User: The target is a bacterial class I SAM-dependent methyltransferase, possibly a single domain of it, and the binder is a 67-residue minibinder.

Target sequence: MLNAFVKEHSIHNVLEWGCGDGNQCALFAFPSYIGLDVSPTAIKNNRQKFSNDKTKTFFEVKEYLQQNPPQSPLSISLDVIYHLVDDSVFDTYMRHLFASSYAFVIIYSSNKTELHWEHVKHRKFTDWVKENAPSWNLSQVIPNKYPFDEKNPNHTSFADFYIFALTQNLTH

Starting binder: GLSESDRRFLRAQARQAERNREFLEPLGLTFREWLGIHFPEQAERLERVLAAAGPEDREAARPILED

Modelled complex:
Amino acid sequence: MLNAFVKEHSIHNVLEWGCGDGNQCALFAFPSYIGLDVSPTAIKNNRQKFSNDKTKTFFEVKEYLQQNPPQSPLSISLDVIYHLVDDSVFDTYMRHLFASSYAFVIIYSSNKTELHWEHVKHRKFTDWVKENAPSWNLSQVIPNKYPFDEKNPNHTSFADFYIFALTQNLTH
Amino acid sequence: GLSESDRRFLRAQARQAERNREFLEPLGLTFREWLGIHFPEQAERLERVLAAAGPEDREAARPILED
């Protein structure tokens, strides 16, 4: 899904908020990519893992924000939002995510308000976007290929892809 | 001479170049190459500003011109 979107829209750079262990990044075929994470260990490991690929660079979130970097045409958040249990952490993350892009934001996450588990909180983040980032419009929802199934939890997911575009891009 | 906006831009790029050197050198990348890969429009602006810079502004840009 992401590789096709990037190619279709001629996107030259993708910025990922929460790159983690880099397993998803290994599958990306983007012209250029910047991966961000709060974990210095994750960044160190990813810099080593992708050291032979000049198109993939990695920064700790605080390092990147201190540089006052340009906005990206596409910022992505993959399986991060429901791990942000603290409301202020979630709010700050979402503000950074949307502020970092001038055209598209793609979120892969659950989008339901449900009773949270001890370390997981499901949120209807599309309501947050309507209230706090009204310049951004949800242009498409792409269901994941493997909807959650209790019988096969390791190969199914609660998450779908939510594609947001800035209002001026929709009016063309 | 450079406008105030372009002078501020140049100084911001110089700070970024200095901060990023540690992370880019192991990859064999200069700051200008990194910027050209990820942010080509900003890289294009940087080249125009560098070409128009006088001696004082070029001295401030040393971290960019570097290695």

Where does the binder sit?

Advisor: It covers target strands carrying Asn13, Ser32 to Ile34 and Thr57 to Phe59, along with nearby helices and loops. The binder's first helix brings Gln16 and Asn20 to target Gln67, and Phe23 to target Arg47 and Glu63. From its second helix, Trp34 and His38 lie on the strands and hydrogen bond to target Thr57. Binder Phe39 follows in a loop, against target Ile34 and Pro70.

All structures and outcomes here are computed predictions, not laboratory measurements. Each step mutates the reference, meaning the best design so far, and is compared with it.

User: Is the F39T/Q42L variant predicted to be a tighter or a looser binder than the starting design?

Advisor: Looser. Binder Phe39 rests against target Ile34 and Pro70, and binder Gln42 also meets Pro70. The variant cannot be placed reliably, so its contacts are unknown. Small, polar threonine may cover that nonpolar patch poorly, but either mutation could be responsible.

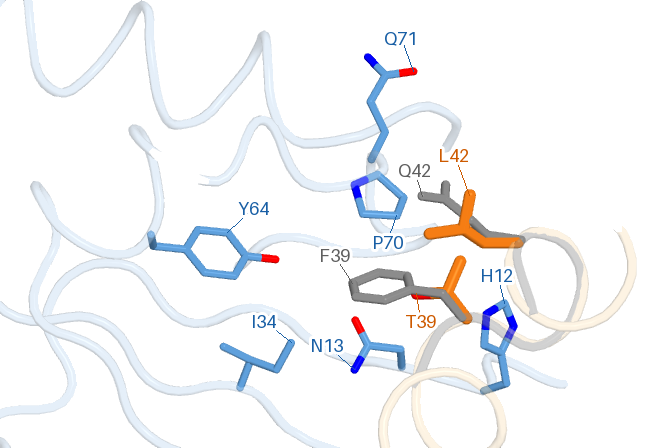
F39T/Q42L near target Ile34 and Pro70, with old side chains gray, new ones orange and target residues blue. Each close-up shows one of several predicted models, with close polar atoms joined by dashes; some don't hold up in repeat predictions, and the text doesn't count them.

User: Is R8A/L27P predicted to bind more strongly?

Advisor: No, it appears to bind more weakly, and its position on the target is uncertain. Binder Arg8 has no consistent contact, while Leu27 only grazes target Lys54 and Thr57. Proline lacks a backbone amide hydrogen and could distort the first helix, though its effect is not separated from that of R8A.

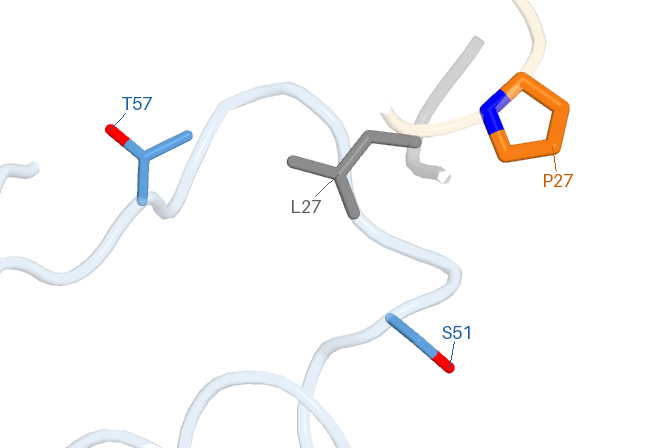
L27P beside target Ser51 and Thr57.

User: Does E4P/V49I gain or lose predicted affinity?

Advisor: Neither; predicted affinity is about the same. These positions, in the binder's first and third helices, make no lasting contact with the target before or after. The starting design remains the reference.

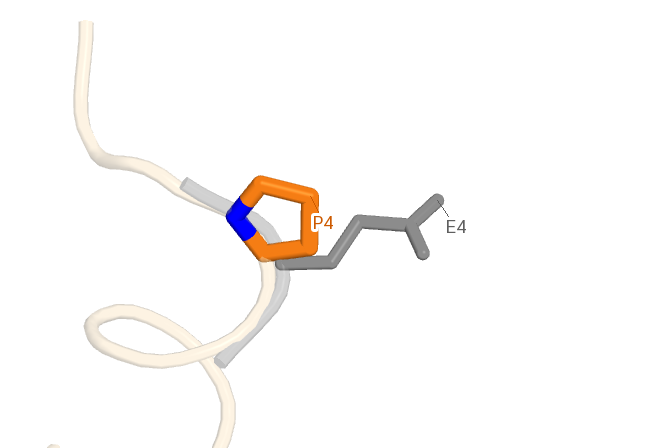
E4P, with no target residue close enough to be drawn.

User: Is the predicted effect of F39M enhancing, neutral or detrimental?

Advisor: Detrimental. Replacing binder Phe39 alone is enough to leave the complex without a dependable model. Methionine is hydrophobic but flexible, which suggests that target Ile34 and Pro70 suit a broad, rigid ring better.

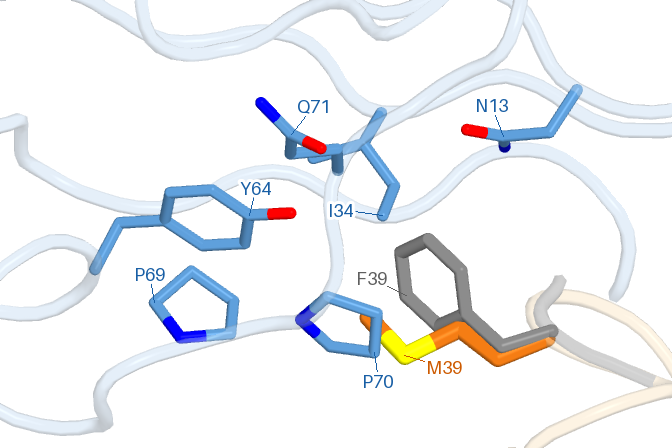
F39M near target Asn13, Ile34 and Pro70.

User: Does H38M/F39K make for tighter or looser predicted binding?

Advisor: Looser, with no reliable placement. Binder His38 hydrogen bonds to target Asn13 and Thr57 while lying against Ser32, Tyr33 and Ile34. Methionine is unlikely to replace those bonds, and lysine brings a charge to the nonpolar patch under Phe39. Both are plausible costs.

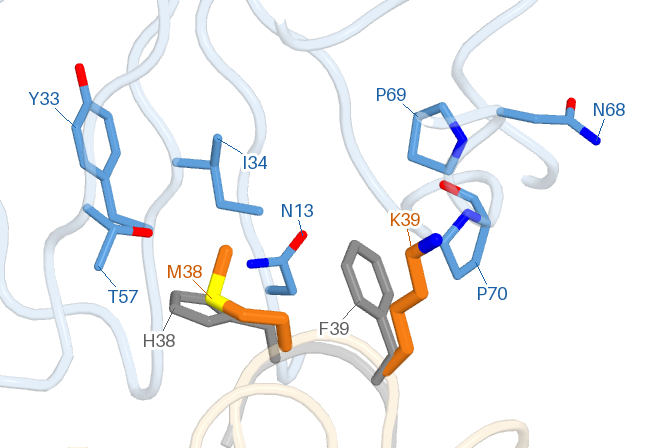
H38M/F39K near target Asn13, Ile34, Thr57 and Pro70.

User: Is stronger binding expected from R19S/F39Y?

Advisor: No, it appears weaker, and the binding mode is unresolved. Binder Arg19, in the first helix, only brushes target Gln66. Tyrosine keeps the ring of Phe39 but adds a hydroxyl that may fit poorly by target Ile34 and Pro70. Because Arg19 changes too, tyrosine cannot be blamed alone.

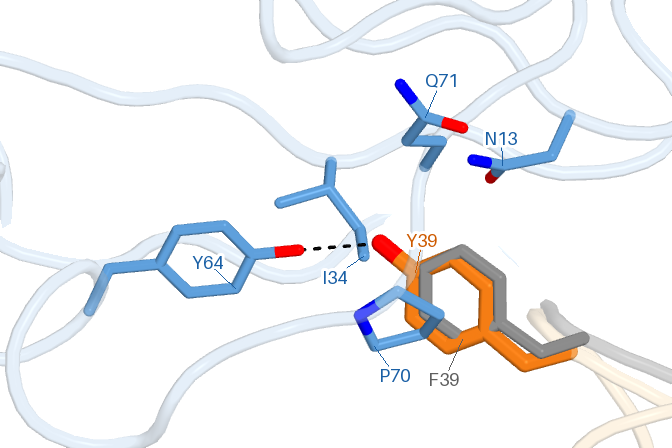
F39Y near target Ile34, Tyr64 and Pro70.

User: Is F39I predicted to gain or lose affinity?

Advisor: It is predicted to lose affinity, and no trustworthy arrangement emerges. Isoleucine is shorter than phenylalanine and branches near the backbone, so it may not span target Ile34 and Pro70. As with methionine, hydrophobicity alone seems insufficient. The reference is still the starting design.

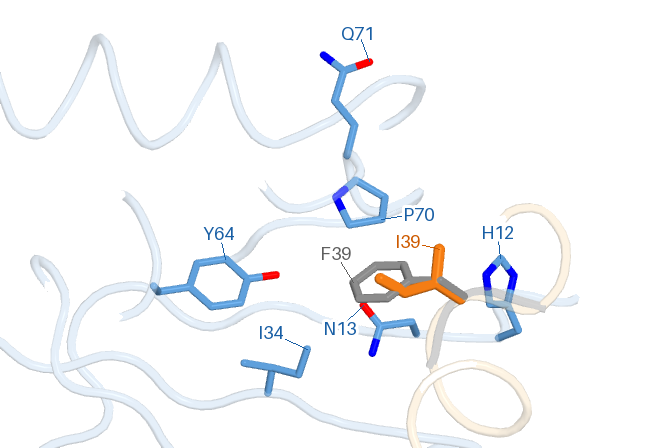
F39I near target Ile34, Tyr64 and Pro70.

User: How does L27Q classify in the predictions: enhancing, neutral or detrimental?

Advisor: Strongly enhancing. Where binder Leu27 only skims target Lys54 and Thr57, glutamine settles against Arg47 and Thr57 and hydrogen bonds to the backbone of Phe58. Its amide probably satisfies a polar group on the strand that leucine cannot.

Elsewhere, binder Leu24 now meets target Phe59, and binder Trp34 reaches target Ile34 and Tyr64, although the backbone bond from binder Ile37 to target Ser32 disappears. The L27Q variant becomes the reference.

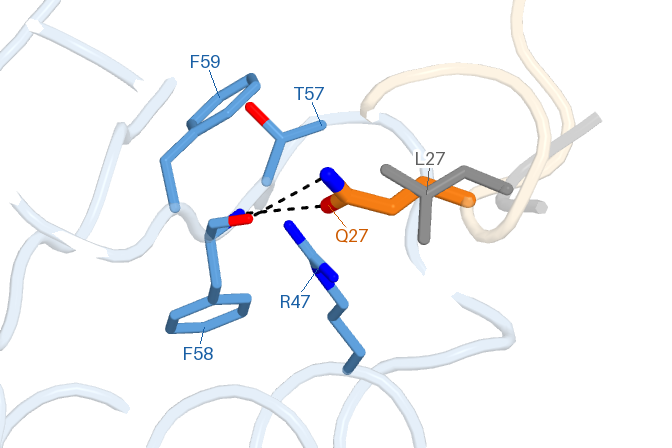
L27Q among target Arg47, Thr57, Phe58 and Phe59.

User: Relative to that reference, is H38Y modelled as tighter or looser?

Advisor: Much looser. In the reference, binder His38 hydrogen bonds to target Asn13, Ser32 and Thr57, whereas the variant has no credible placement. Histidine's compact ring can both donate and accept hydrogen bonds. Tyrosine, like methionine earlier, lacks those ring nitrogens, and its bulk may also crowd the strands.

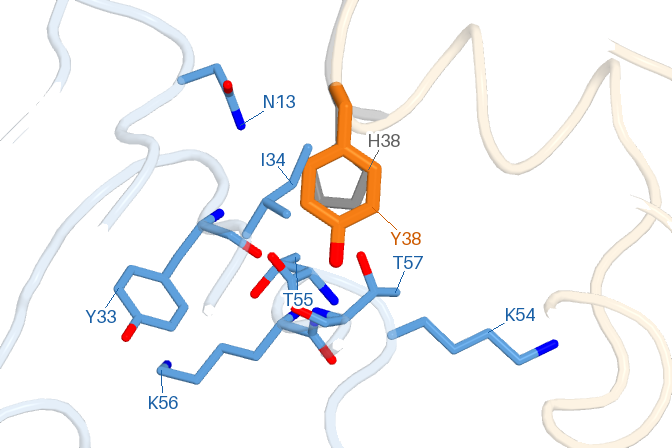
H38Y near target Asn13, Tyr33, Ile34 and Thr57.

User: Is N20S/D67S predicted to bind more strongly?

Advisor: Yes, it appears to bind more strongly. Binder Ser20 still touches target Gln67 but lacks the hydrogen bond Asn20 makes, and binder Gln16 loses its bonds to the backbone of target Gln67 and Asn68. The binder's last residue, Asp67 or Ser67, forms no persistent contact. These contacts do not explain the gain, and neither mutation is tested alone. Both join L27Q in the reference.

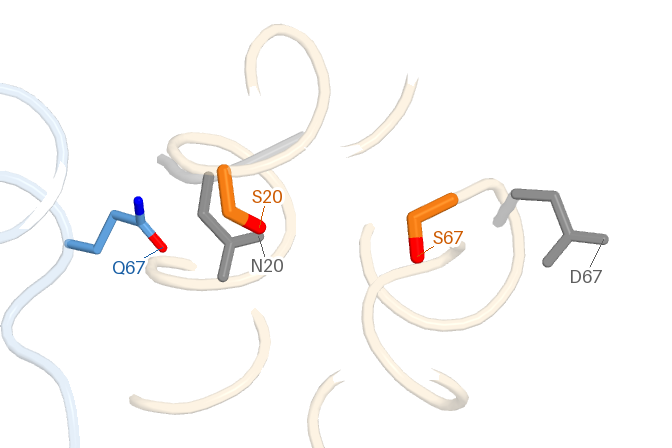
N20S/D67S, with target Gln67 drawn.

User: Does Q16S/L29S gain or lose affinity in the predictions?

Advisor: It loses predicted affinity. Binder Ser16 trades the packing of Gln16 against target Gln67 for a hydrogen bond to that residue's backbone. In the binder's loop, Ser29 only grazes target Lys54, which Leu29 leans on.

Binder Glu33 gains a salt bridge to Lys54, and binder Phe23 meets target Arg47. However, Phe23 and binder Leu24 leave target Phe59, and binder Gln27 leaves target Thr57. The lost packing may outweigh the new polar bonds.

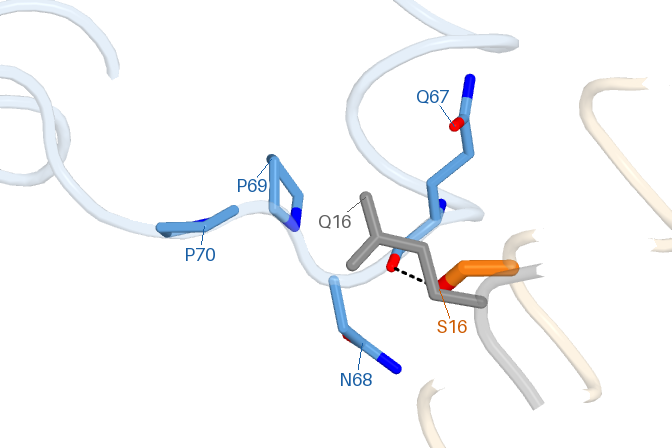
Q16S near target Gln67, Asn68 and Pro70.

User: Is E4P alone expected to be enhancing, neutral or detrimental?

Advisor: Neutral. Neither residue engages the target, and proline is often tolerated near the start of a helix. The mutation is not carried forward.

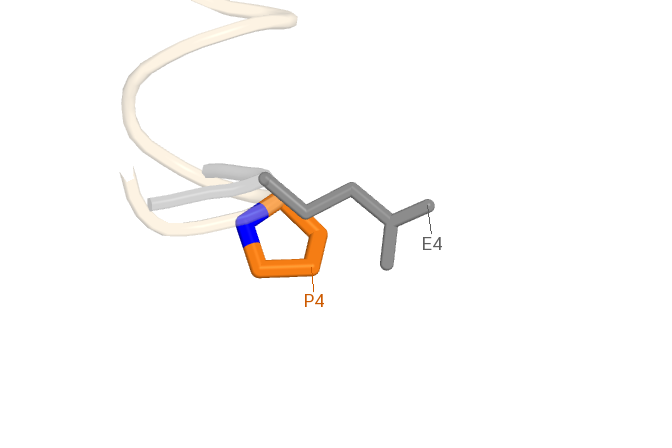
E4P, with no target residue within drawing range.

User: Is F23R/P40H a tighter or a looser binder by prediction?

Advisor: Far looser. Binder Phe23 lies against target Phe59 and Glu63. Arginine keeps the Phe59 contact but brings its positive charge next to target Arg47, so repulsion is a likely contributor. Binder Arg19 also loses its bond to the backbone of target Gln66, while binder Ser20 and Leu24 part from target Gln67 and Phe59. In the third helix, His40 touches target His12 as Pro40 does, but it could still share the blame.

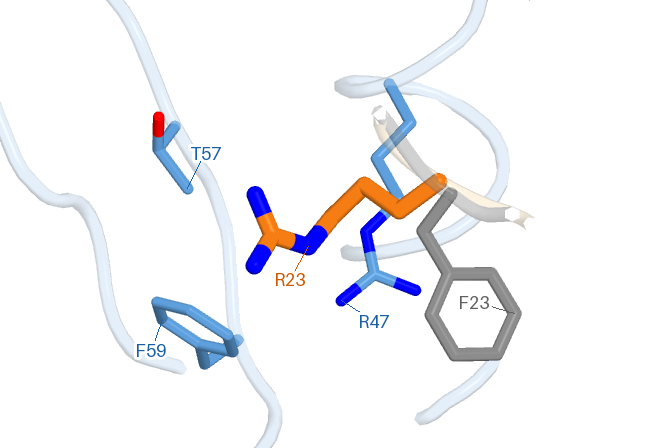
F23R beside target Arg47, Thr57 and Phe59.

User: Should E25R bind more strongly, according to the predictions?

Advisor: No, it appears to bind far more weakly. Neither glutamate nor arginine at this first-helix position holds a contact with the target, so the contacts offer no explanation. The charge reversal might affect the helix or longer-range electrostatics, but that is conjecture.

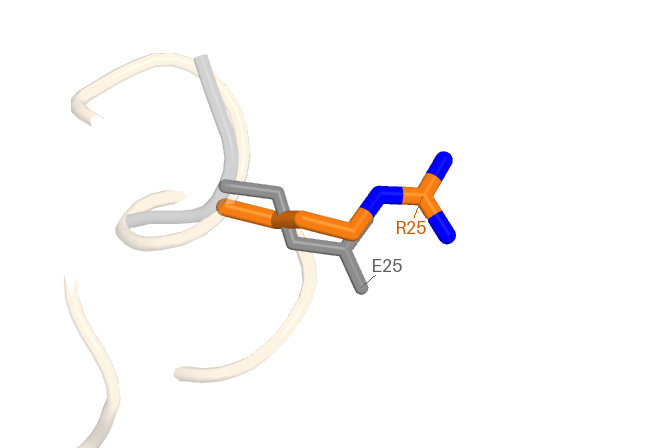
E25R, with no target residue near enough to show.

User: Is affinity expected to rise or fall with S20P/F39K?

Advisor: It is expected to fall sharply, and the variant cannot be positioned with confidence. Proline replaces binder Ser20, which touches target Gln67, and may kink the first helix. Lysine removes the Phe39 ring from target Asn13, Ile34 and Pro70. Either could be costly.

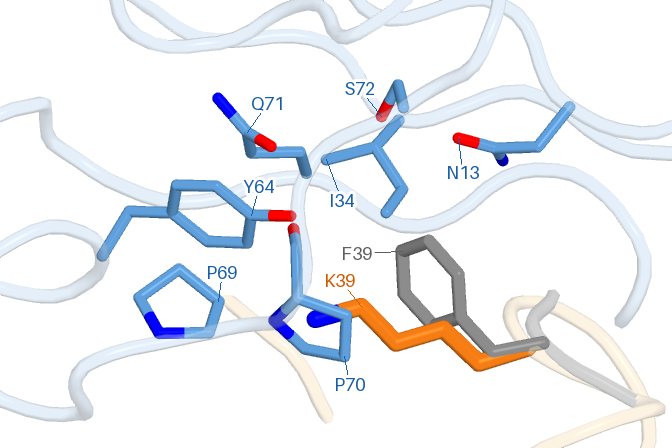
F39K near target Asn13, Ile34 and Pro70.

User: How is F23G/P26D predicted to affect affinity: is it enhancing, neutral or detrimental?

Advisor: Enhancing. Binder Pro26 has no regular partner, but Asp26 forms a salt bridge with target Arg47. Gly23 gives up the packing of Phe23 against target Phe59 and Glu63, only brushing Arg47 and Glu63, and binder Arg19 gains contact with target Gln67. The charge pairing plausibly helps, as might removing a helical proline or making room at position 23, but the two mutations are not separated. Both enter the reference.

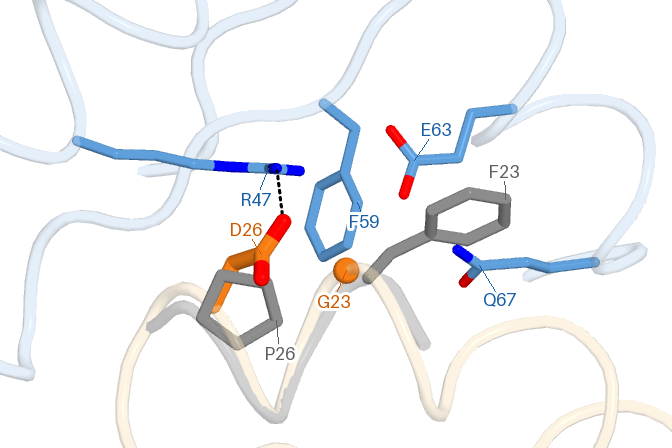
F23G/P26D near target Arg47, Phe59, Glu63 and Gln67.

User: Which design is best overall?

Advisor: The one carrying N20S/F23G/P26D/L27Q/D67S. Its modelled interface is confident, and it is predicted to bind far better than the starting design.

Final binder: GLSESDRRFLRAQARQAERSREGLEDQGLTFREWLGIHFPEQAERLERVLAAAGPEDREAARPILES

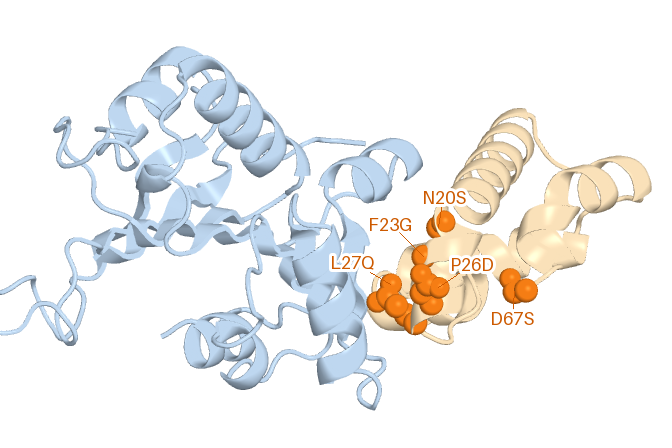
The whole final complex, with the target pale blue, the binder pale orange and side chains that differ from the start as orange spheres.

User: What does this target want from a binder?

Advisor: The predictions favor a compact hydrogen-bonding histidine at binder position 38, reaching target Asn13, Ser32 and Thr57, and phenylalanine at 39, over target Ile34 and Pro70. Glutamine at 27, bonding to the target's Phe58 backbone, gives the clearest gain from a single mutation. Binder Trp34 and Leu24 supply nonpolar cover for target Phe59, though neither is varied.

On evidence from paired mutations, the predictions also favor aspartate at 26 facing target Arg47, together with glycine at 23. They accept serine at 20 and favor keeping binder Gln16 and Leu29 against target Gln67 and Lys54.

They disfavor replacing His38 or Phe39, even with another aromatic or hydrophobic residue, and changing Glu25 to arginine. More tentatively, they argue against positive charge beside target Arg47 and against proline at binder positions 20 and 27.